The target, a bacterial PilZ domain-containing protein: MDIETRLHPRILVNWYAFIKTFQGSITGKTKDISVDGACIFSPMEPELGQNFTIILKPPGAKSIPVIAKLVWSDNLDIDDKAVFGMGIRFMAISPENRQYIASLVEKERSDQPS

The starting design, an 85-residue minibinder: NEEEEEDEEEEEELLFEVKGDYNNYERTRYKLKRPVTKKEKKRLFKALARIKKKAKRIKKKKPNSDIVDFTLYLVDKLADLLKKQ

This is the structural model for those sequences.
């Protein structure tokens, strides 16, 4: 059980995440996502303002732009490779894109016993 | 090509502008814990109207732009929040 308070279930997805910084775009990857947030791995620490834009790109689907806020970050070592981990919260996301994510979460849970 | 890059730059500039307006609104409401003033509201509506006009012009050229769609969504959402304040 995750001790951190998360109000919405998360699914493990490996989407490209284009993090828009003051100096340009950094390409990262999601580890997981929910309707209100994501965990993202970045190859480097981005220079971010209070709120920033991330464009999420699920494979074979429309891009999902969001306004996000950084909740936590840490330098990680994954498979002997240094990465920058970020927990982000969506401060704004369109209703259509939020519903798309919700549908993916529901689909992953749809095989639960009745 | 250079024309598509200029259009993409304009799209991102508009999103950046409305993000800034959203940040200012959030700071006022959440950090300063007050409603925006009548003067601030008037300035924001003017800015949103300008952004919306430009975004709609781009949408005619690029009807499937996710960035333009999101910009228009943010404009409408912030305008609604200001009206309901």
């Amino acid at each position: 059980m995750d001790i951190e308070t998360r109000l919405h279930p998360r699914i493990l997805v490996n989407w490209y995440a284009f993090i828009k910084t003051f100096q340009g775009s950094i390409t990262g990857k999601t580890k997981d996502i929910s309707v209100d947030g994501a965990c993202i791995f970045s190859p480097m620490e981005p220079e971010l303002g209070q709120n920033f834009t991330i464009i999420l790109k699920p494979p074979g689907a429309k891009s999902i732009p969001v306004i996000a806020k950084l909740v936590w970050s840490d330098n990680l070592d994954i498979d002997d490779k240094a990465v920058f981990g970020m927990g982000i919260r969506f401060m704004a996301i369109s209703p259509e894109n939020r519903q798309y994510i919700a549908s993916l979460v529901e689909k992953e849970r749809s095989d639960q016993p009745s | 090509n250079e024309e598509e890059e200029e259009d993409e730059e304009e799209e991102e500039e508009l999103l950046f502008e409305v993000k800034g307006d959203y940040n200012n609104y959030e700071r006022t409401r959440y950090k300063l814990k007050r409603p925006v003033t009548k003067k601030e509201k008037k300035r924001l509506f003017k800015a949103l109207a300008r952004i919306k006009k430009k975004a709609k012009r781009i949408k005619k050229k690029k009807p499937n732009s996710d960035i333009v769609d999101f910009t228009l969504y943010l404009v409408d959402k912030l305008a609604d929040l200001l009206k309901k304040q």

The site is a patch of strands and loops on the target, with a hydrophobic middle around Ile55, Pro65, Ile67 and Ala92 and polar edges at Lys20, Gln50, Asn51 and Lys62. The binder lays two helices across it. Helix 1 runs from the target's Lys20 to Asn51, while helix 3 reaches from its Lys62 to Pro95.

All structures and changes in binding here come from computation, not measurement. Each candidate is compared with its parent, the best design up to that point.

## Candidate 1

Alanine goes in place of Glu26, which hydrogen-bonds to the target's Asn51, and methionine in place of Phe70, which lies against the target's Pro65, Val66, Ile67, Ala92 and Ile93. The candidate ranks far lower, with no reliable bound structure. Losing either the polar link or the broad, rigid ring could be responsible.

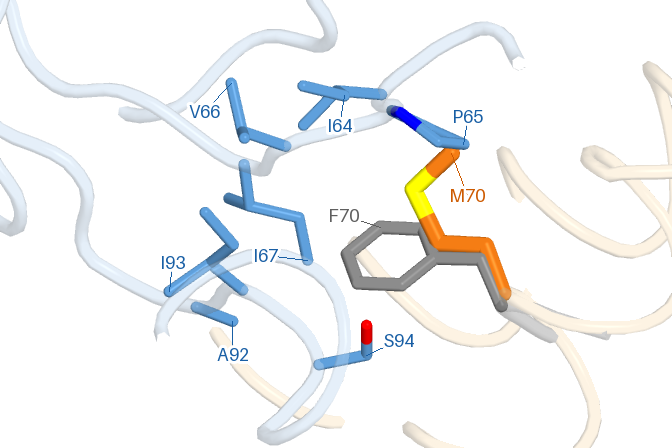
Methionine in place of Phe70, overlaid on the parent's pose near the target's Pro65, Ile67 and Ala92, with the old side chain gray, the new orange and target residues blue. In every panel, a dashed line is a polar contact in that particular model; the discussion ignores those that don't recur across predictions.

## Candidate 2

Here we have isoleucine in place of Lys19 and phenylalanine in place of Tyr22. The lysine touches the target's Phe52 and Ile67 and hydrogen-bonds to its Asn51 backbone; the tyrosine has no consistent contact. This is a much poorer predicted binder, and its placement is uncertain. Isoleucine's side chain cannot donate that hydrogen bond, which may matter in this parent.

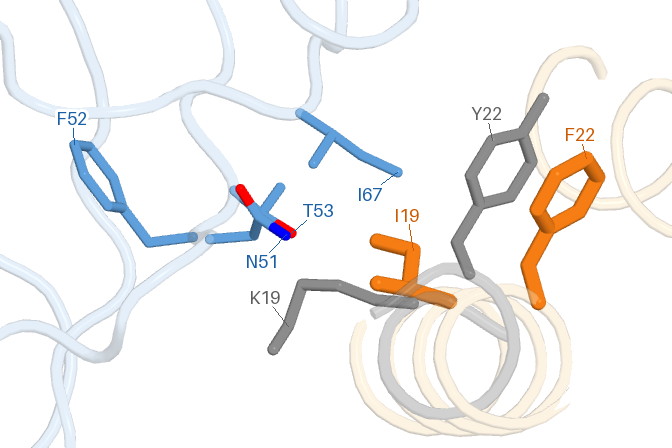
Isoleucine in place of Lys19 and phenylalanine in place of Tyr22, with the target's Asn51, Phe52, Thr53 and Ile67.

## Candidate 3

Glutamine in place of Glu12, the salt-bridge partner of the target's Lys20, comes with arginine in place of the central Phe70. It ranks far lower and finds no convincing pose. I suspect the cost of burying a charge among hydrophobic residues, though the glutamine is not tested separately.

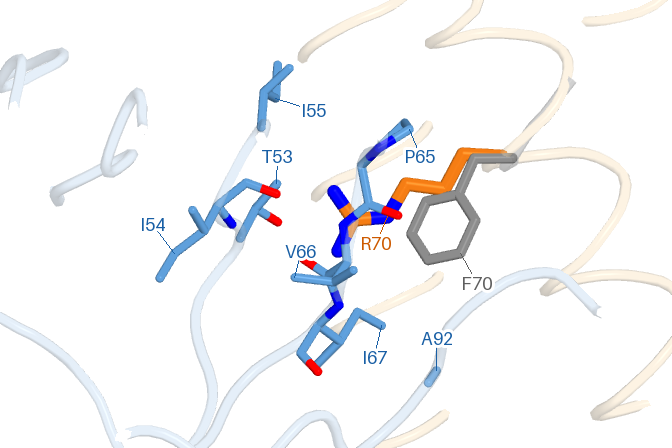
Arginine in place of Phe70, overlaid on the parent's pose near the target's Ile55, Pro65 and Ile67.

## Candidate 4

Helix 1 takes isoleucine in place of Lys19, threonine in place of Glu26 and glutamate in place of Tyr30. The first two old residues hydrogen-bond to the target's Asn51, while Tyr30 has no lasting contact. The result is a poorer predicted binder. Ile19 meets the target's Thr53 and Ile67, Thr26 only grazes the loop, and Glu30 bonds to the target's Gln50. The binder's Asn23 picks up the Asn51 backbone, but apparently the new contacts do not repay the losses.

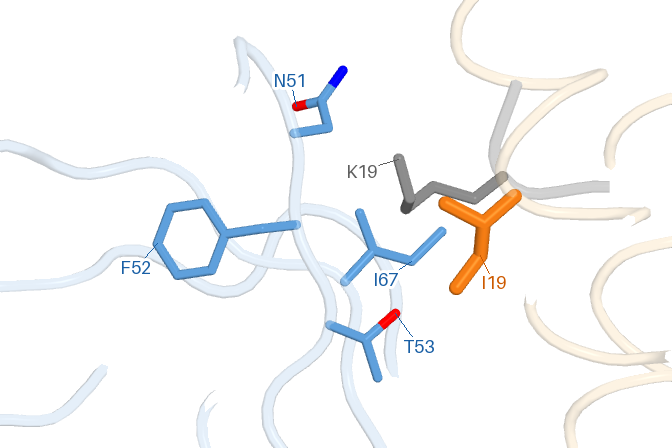
Isoleucine in place of Lys19, beside the target's Asn51, Phe52, Thr53 and Ile67.

## Candidate 5

This one has phenylalanine in place of Leu15, arginine in place of Glu26 and valine in place of Tyr73. On the target, Leu15 brushes Thr53, Glu26 bonds to Asn51, and Tyr73 covers Ile93, Ser94 and Pro95. The ranking falls sharply, and no dependable complex emerges. Valine is probably too short to cover that stretch, although either companion substitution could contribute.

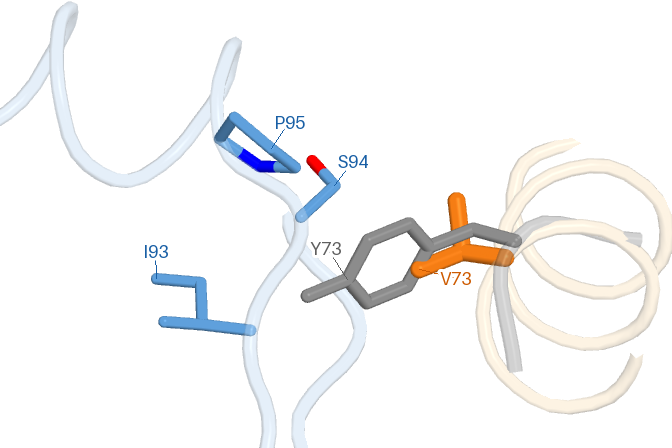
Valine in place of Tyr73, overlaid on the parent's pose beside the target's Ile93, Ser94 and Pro95.

## Candidate 6

Leucine in place of Glu12, which pairs with the target's Lys20, accompanies tyrosine in place of Phe70 on the hydrophobic patch. The candidate is a far poorer predicted binder, without a settled pose. The added hydroxyl may lack room or a partner, and leucine cannot form the salt bridge.

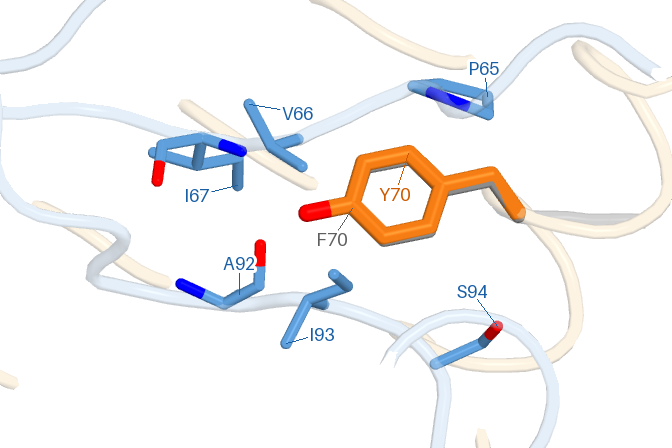
Tyrosine in place of Phe70, overlaid on the parent's pose among the target's Pro65, Ile67, Ala92 and Ile93.

## Candidate 7

Next come methionine in place of Lys19, beside the target's Asn51, Phe52 and Ile67, and lysine in place of Tyr73, over its Ile93 to Pro95. This ranks much lower and cannot be placed reliably. Methionine keeps lysine's reach without its amine, and lysine lacks tyrosine's flat face; either loss might count.

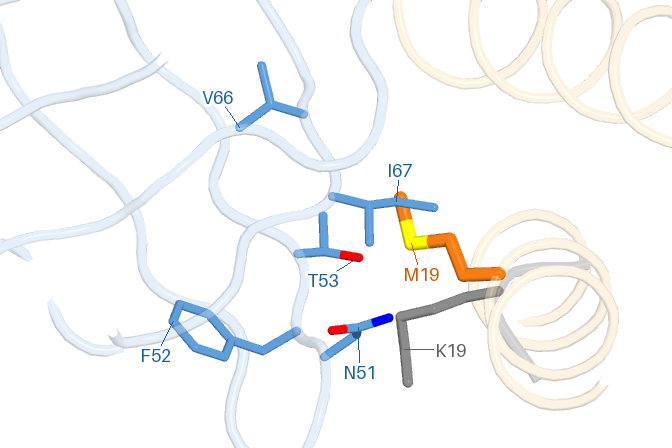
Methionine in place of Lys19, overlaid on the parent's pose near the target's Asn51, Phe52 and Ile67.

## Candidate 8

Tyrosine stands in place of Lys19, the donor to the target's Asn51 backbone, and glutamate in place of Asp69, which has no regular partner. A much poorer predicted binder results, its position unresolved. The second substitution is chemically mild, so a bulky ring at 19 seems the likelier cause.

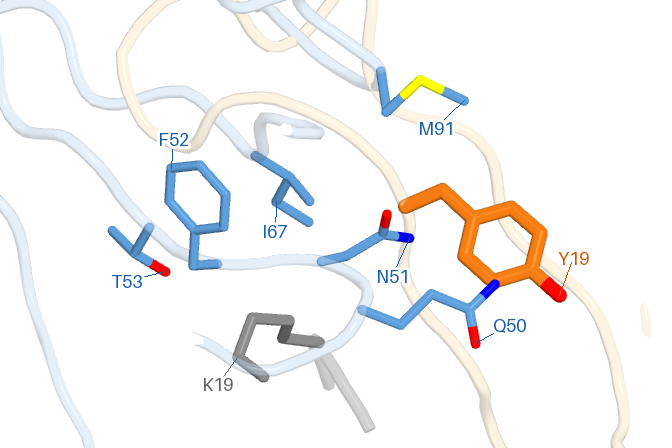
Tyrosine in place of Lys19, overlaid on the parent's pose near the target's Asn51, Phe52, Ile67 and Met91.

## Candidate 9

Aspartate goes in place of both Glu12, which bridges to the target's Lys20, and Phe16, which makes no sustained contact. The candidate ranks higher and becomes the parent. Asp12 only just reaches Lys20 and Asp16 engages nothing, so contacts do not explain the gain. Trading an unused hydrophobic ring for negative charge near that lysine may help.

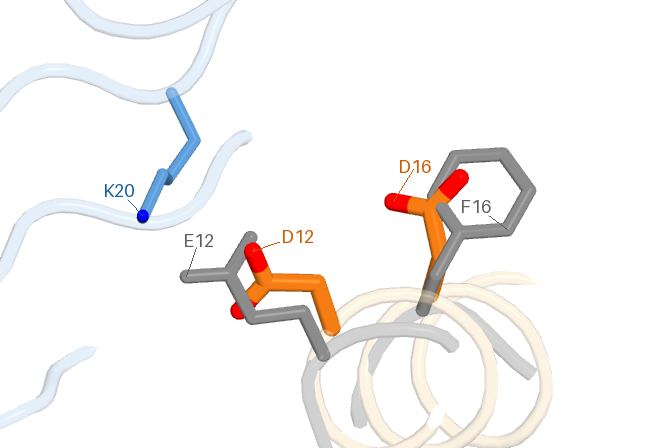
Aspartate in place of Glu12 and Phe16, with the target's Lys20.

## Candidate 10

Histidine in place of Lys19 is paired with isoleucine in place of Asp66. Lys19 still bonds to the target's Asn51 backbone, while Asp66 rests on its Lys62, Ser63 and Pro65 and bonds to the Ser63 backbone. This is a far poorer predicted binder with no trustworthy pose. Isoleucine has no polar group to offer Ser63, and histidine may fall short of Asn51.

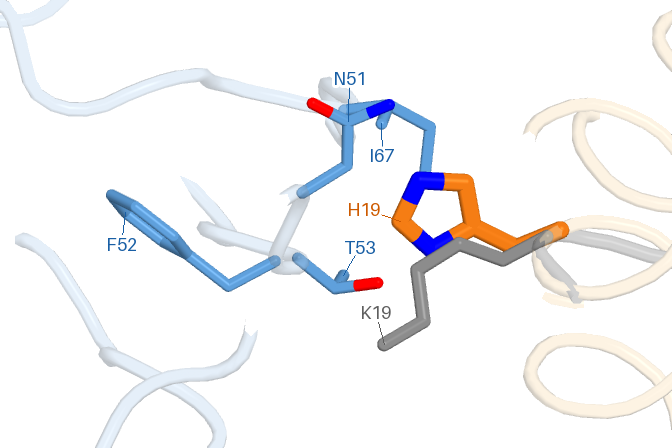
Histidine in place of Lys19, overlaid on the parent's pose beside the target's Asn51, Phe52 and Ile67.

## Candidate 11

The substitutions are threonine in place of both Glu26 and Arg27, and valine in place of the binder's Ile67. Glu26 now only skims the target's Asn51, Ile67 lightly touches its Ile55 and Pro65, and Arg27 has no steady partner. It ranks far lower, and the pose is indeterminate. Such slight contacts do little to explain so large a drop.

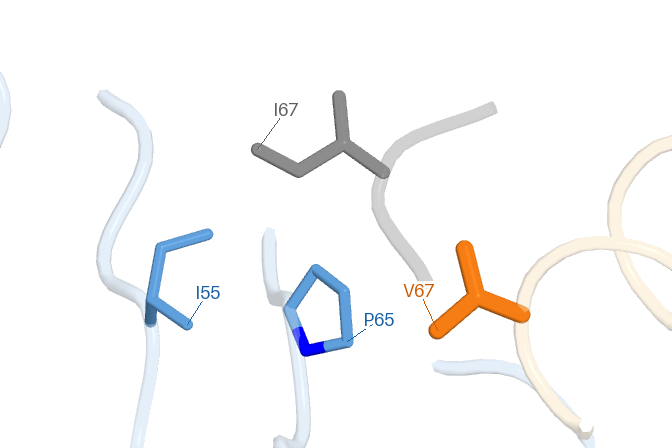
Valine in place of the binder's Ile67, overlaid on the parent's pose near the target's Ile55 and Pro65.

## Candidate 12

Valine in place of the binder's Ile67, at the fringe of the target's Ile55 and Pro65, joins phenylalanine in place of Leu74, which grazes the target's Ile67 and Ala92. The candidate is a much poorer predicted binder. Val67 stays marginal and Phe74 packs against both its neighbours, but Lys19 loses the target's Ile67 and Phe70 loses its Ile93. The larger ring may push the helices out of position.

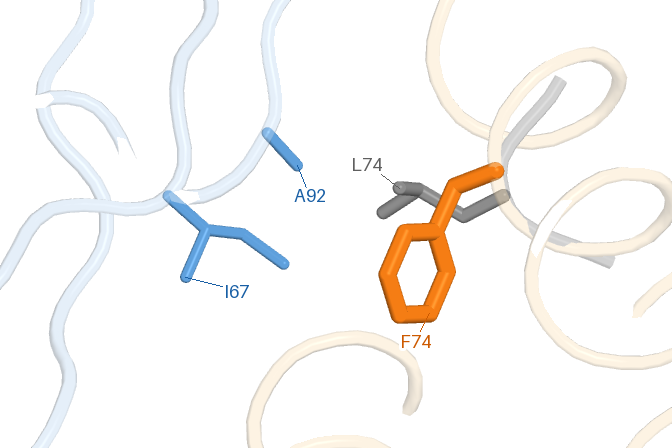
Phenylalanine in place of Leu74, against the target's Ile67 and Ala92.

## Candidate 13

Methionine in place of Phe70 and isoleucine in place of Tyr73 alter the rings covering the target's Pro65 to Ile67 and Ala92 to Pro95. The design ranks far lower, with no credible docking. Aliphatic side chains probably cannot reproduce that broad surface.

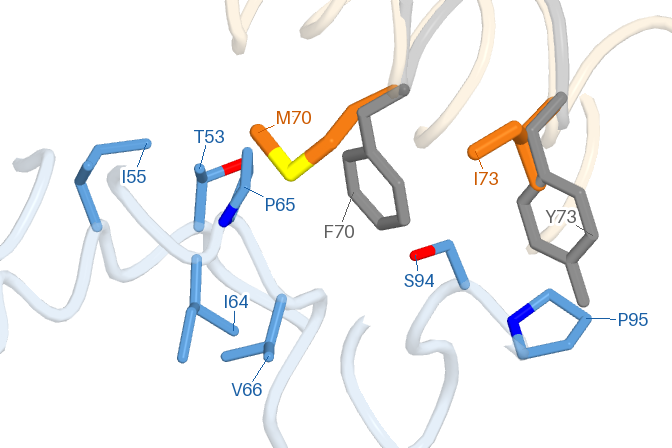
Methionine in place of Phe70 and isoleucine in place of Tyr73, overlaid on the parent's pose near the target's Pro65, Val66 and Pro95.

## Candidate 14

Isoleucine goes in place of Asp7 and threonine in place of Arg27, two helix 1 residues without persistent target contacts. This is a better predicted binder, and both substitutions carry forward. Neither new residue engages the target here, and the binder's Asn23 loses its packing against the target's Asn51, so the interface offers no explanation.

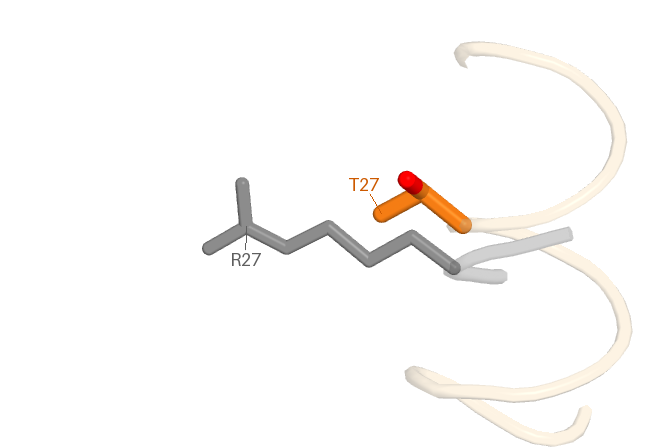
Threonine in place of Arg27, with no target residue close enough to draw.

## Candidate 15

Isoleucine in place of Lys19 and phenylalanine in place of Tyr22 return on the new parent. Lys19 touches the target's Ile67 and bonds to its Asn51 backbone; Tyr22 remains unengaged. The pair ranks far lower and yields no secure pose. This parent, too, may lean on the lysine's hydrogen bond.

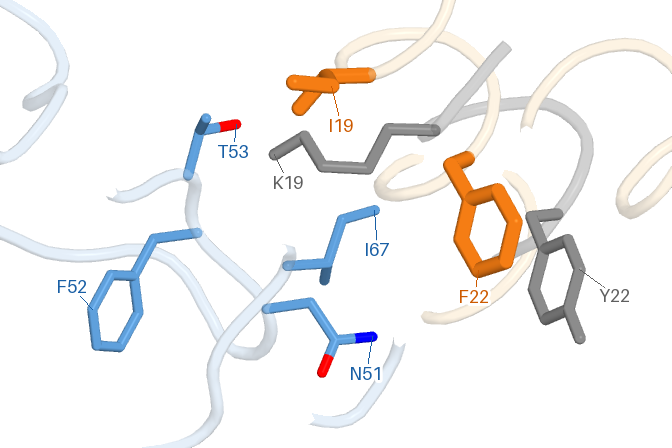
Isoleucine in place of Lys19 and phenylalanine in place of Tyr22, near the target's Asn51, Phe52 and Ile67.

## Candidate 16

Helix 3 takes serine in place of Asp66, alanine in place of Val68 and valine in place of Leu74. On the target, Asp66 contacts Lys62, Ser63 and Pro65, and Leu74 brushes Ile67 and Ala92; Val68 has no regular contact. The candidate is a far better predicted binder and takes over as parent.

Ser66 keeps the hydrogen bond to the target's Ser63 backbone, Val74 just reaches Ala92, and Ala68 stays clear. Helix 1 gains packing, with Leu15, Lys19 and Tyr22 meeting the target's Ile55, Thr53 and Ile67 respectively, although Lys19 gives up its backbone bond. Smaller side chains may let both helices settle better, but no single substitution can be credited.

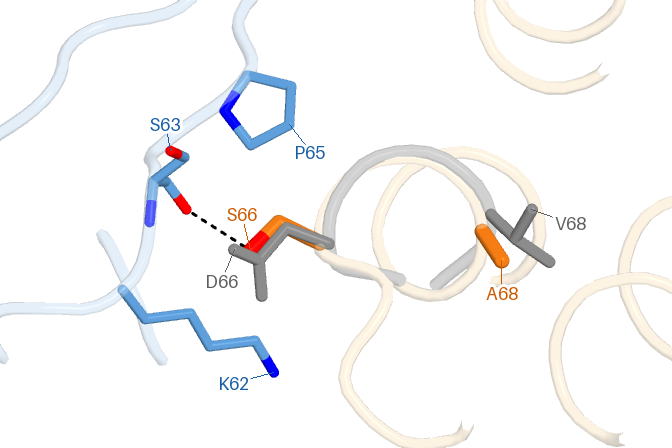
Serine in place of Asp66 and alanine in place of Val68, with the target's Lys62, Ser63 and Pro65.

## Candidate 17

Alanine in place of Glu8, which has no steady contact, joins isoleucine in place of Lys19 and phenylalanine in place of Tyr22. On the target, Lys19 now lies against Phe52, Thr53 and Ile67, while Tyr22 touches Ile67 and Met91 and bonds to the Met91 backbone. The candidate ranks about level, so the parent stays. Both new side chains pack against the target's Asn51 and Ile67, and Asp16 bridges to its Lys20. The pair is perhaps tolerated because this parent no longer uses the lysine's hydrogen bond.

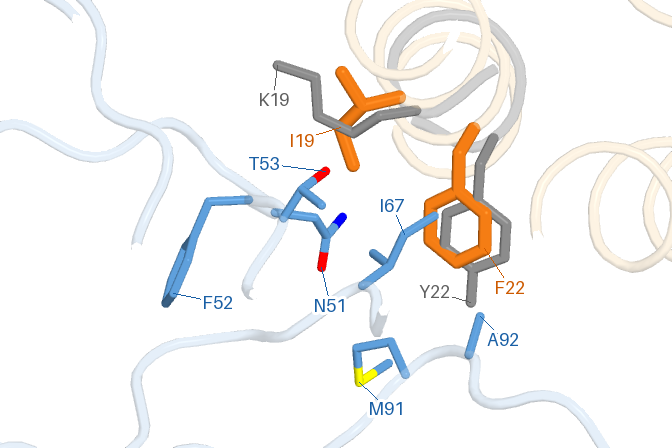
Phenylalanine in place of Tyr22 and isoleucine in place of Lys19, among the target's Asn51, Phe52, Ile67 and Met91.

## Candidate 18

Methionine goes in place of Tyr22, on the target's Ile67 and Met91, and alanine in place of Glu26, now hydrogen-bonded to its Gln50 and Asn51. It ranks much lower, and the parent stands. Met22 still packs, but Ala26 reaches nothing and Asn23 loses the target's Asn51 backbone. Undoing that polar network is a plausible cause, as is removing the ring.

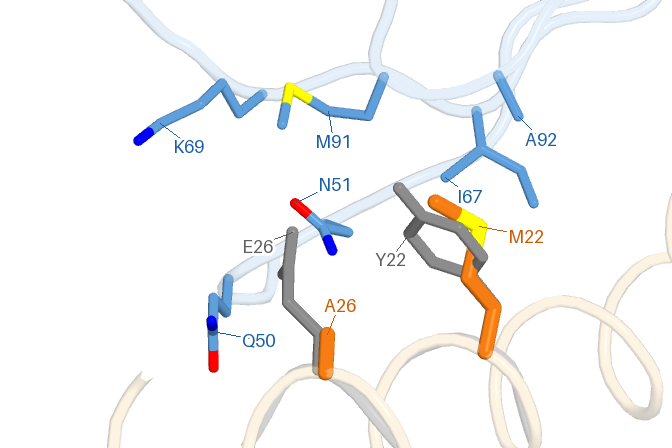
Methionine in place of Tyr22 and alanine in place of Glu26, with the target's Gln50, Asn51, Ile67 and Met91.

## Candidate 19

Phenylalanine in place of Tyr22, whose contacts include the bond to the target's Met91 backbone, comes with leucine in place of Lys31, which skims its Gln50. Predicted binding is essentially unchanged, and neither is kept. Phe22 covers the target's Ile67, Met91 and Ala92, while Leu31 makes no stable contact. The hydroxyl at 22 appears dispensable here.

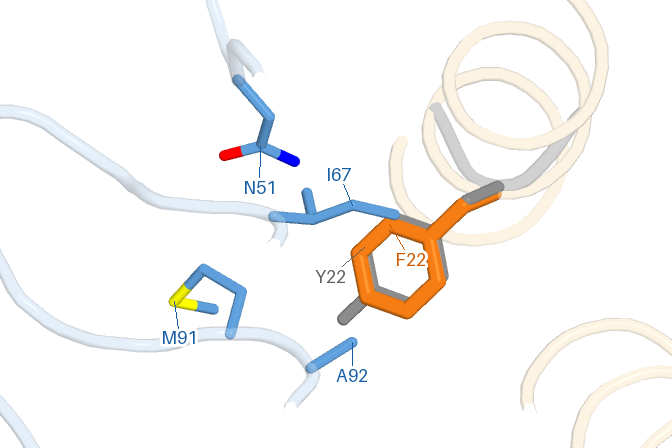
Phenylalanine in place of Tyr22, beside the target's Ile67, Met91 and Ala92.

## The final design

The best design is candidate 16: NEEEEEIEEEEDELLDEVKGDYNNYETTRYKLKRPVTKKEKKRLFKALARIKKKAKRIKKKKPNSSIADFTLYVVDKLADLLKKQ

It carries Ile7, Asp12, Asp16, Thr27, Ser66, Ala68 and Val74, and is a far better predicted binder than the start. In its confidently modelled interface, Asp12 and Asp69 form salt bridges to the target's Lys20 and Lys62, and Thr27 bonds to its Gln50.

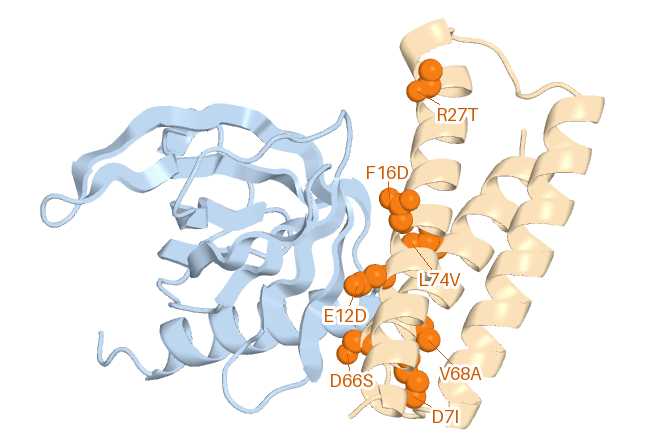
The final complex, target pale blue and binder pale orange, with side chains that differ from the start as orange spheres.

Since substitutions always came in groups, the lessons for individual positions are inferences. The predictions favor aromatic cover of the target's hydrophobic middle: Phe70 over Pro65, Ile67 and Ala92, Tyr73 along Ile93 to Pro95, and tyrosine or phenylalanine at 22 against Ile67 and Met91. Leu15 and the binder's Ile67 complete the packing on the target's Ile55. Lysine is the safest choice at 19, where isoleucine holds level only after the helix 3 substitutions.

At the edges, they favor polar partners: Asn23 and Glu26 for the target's Gln50 and Asn51 loop, a small hydrogen-bonding residue at 66 for its Ser63 backbone, and an acid at 12 near its Lys20. Modest side chains at 68 and 74 accompany the largest predicted gain. They argue against replacing Phe70, Tyr73 or Glu26, shortening the binder's Ile67, and putting a bulky ring at 19 or 74.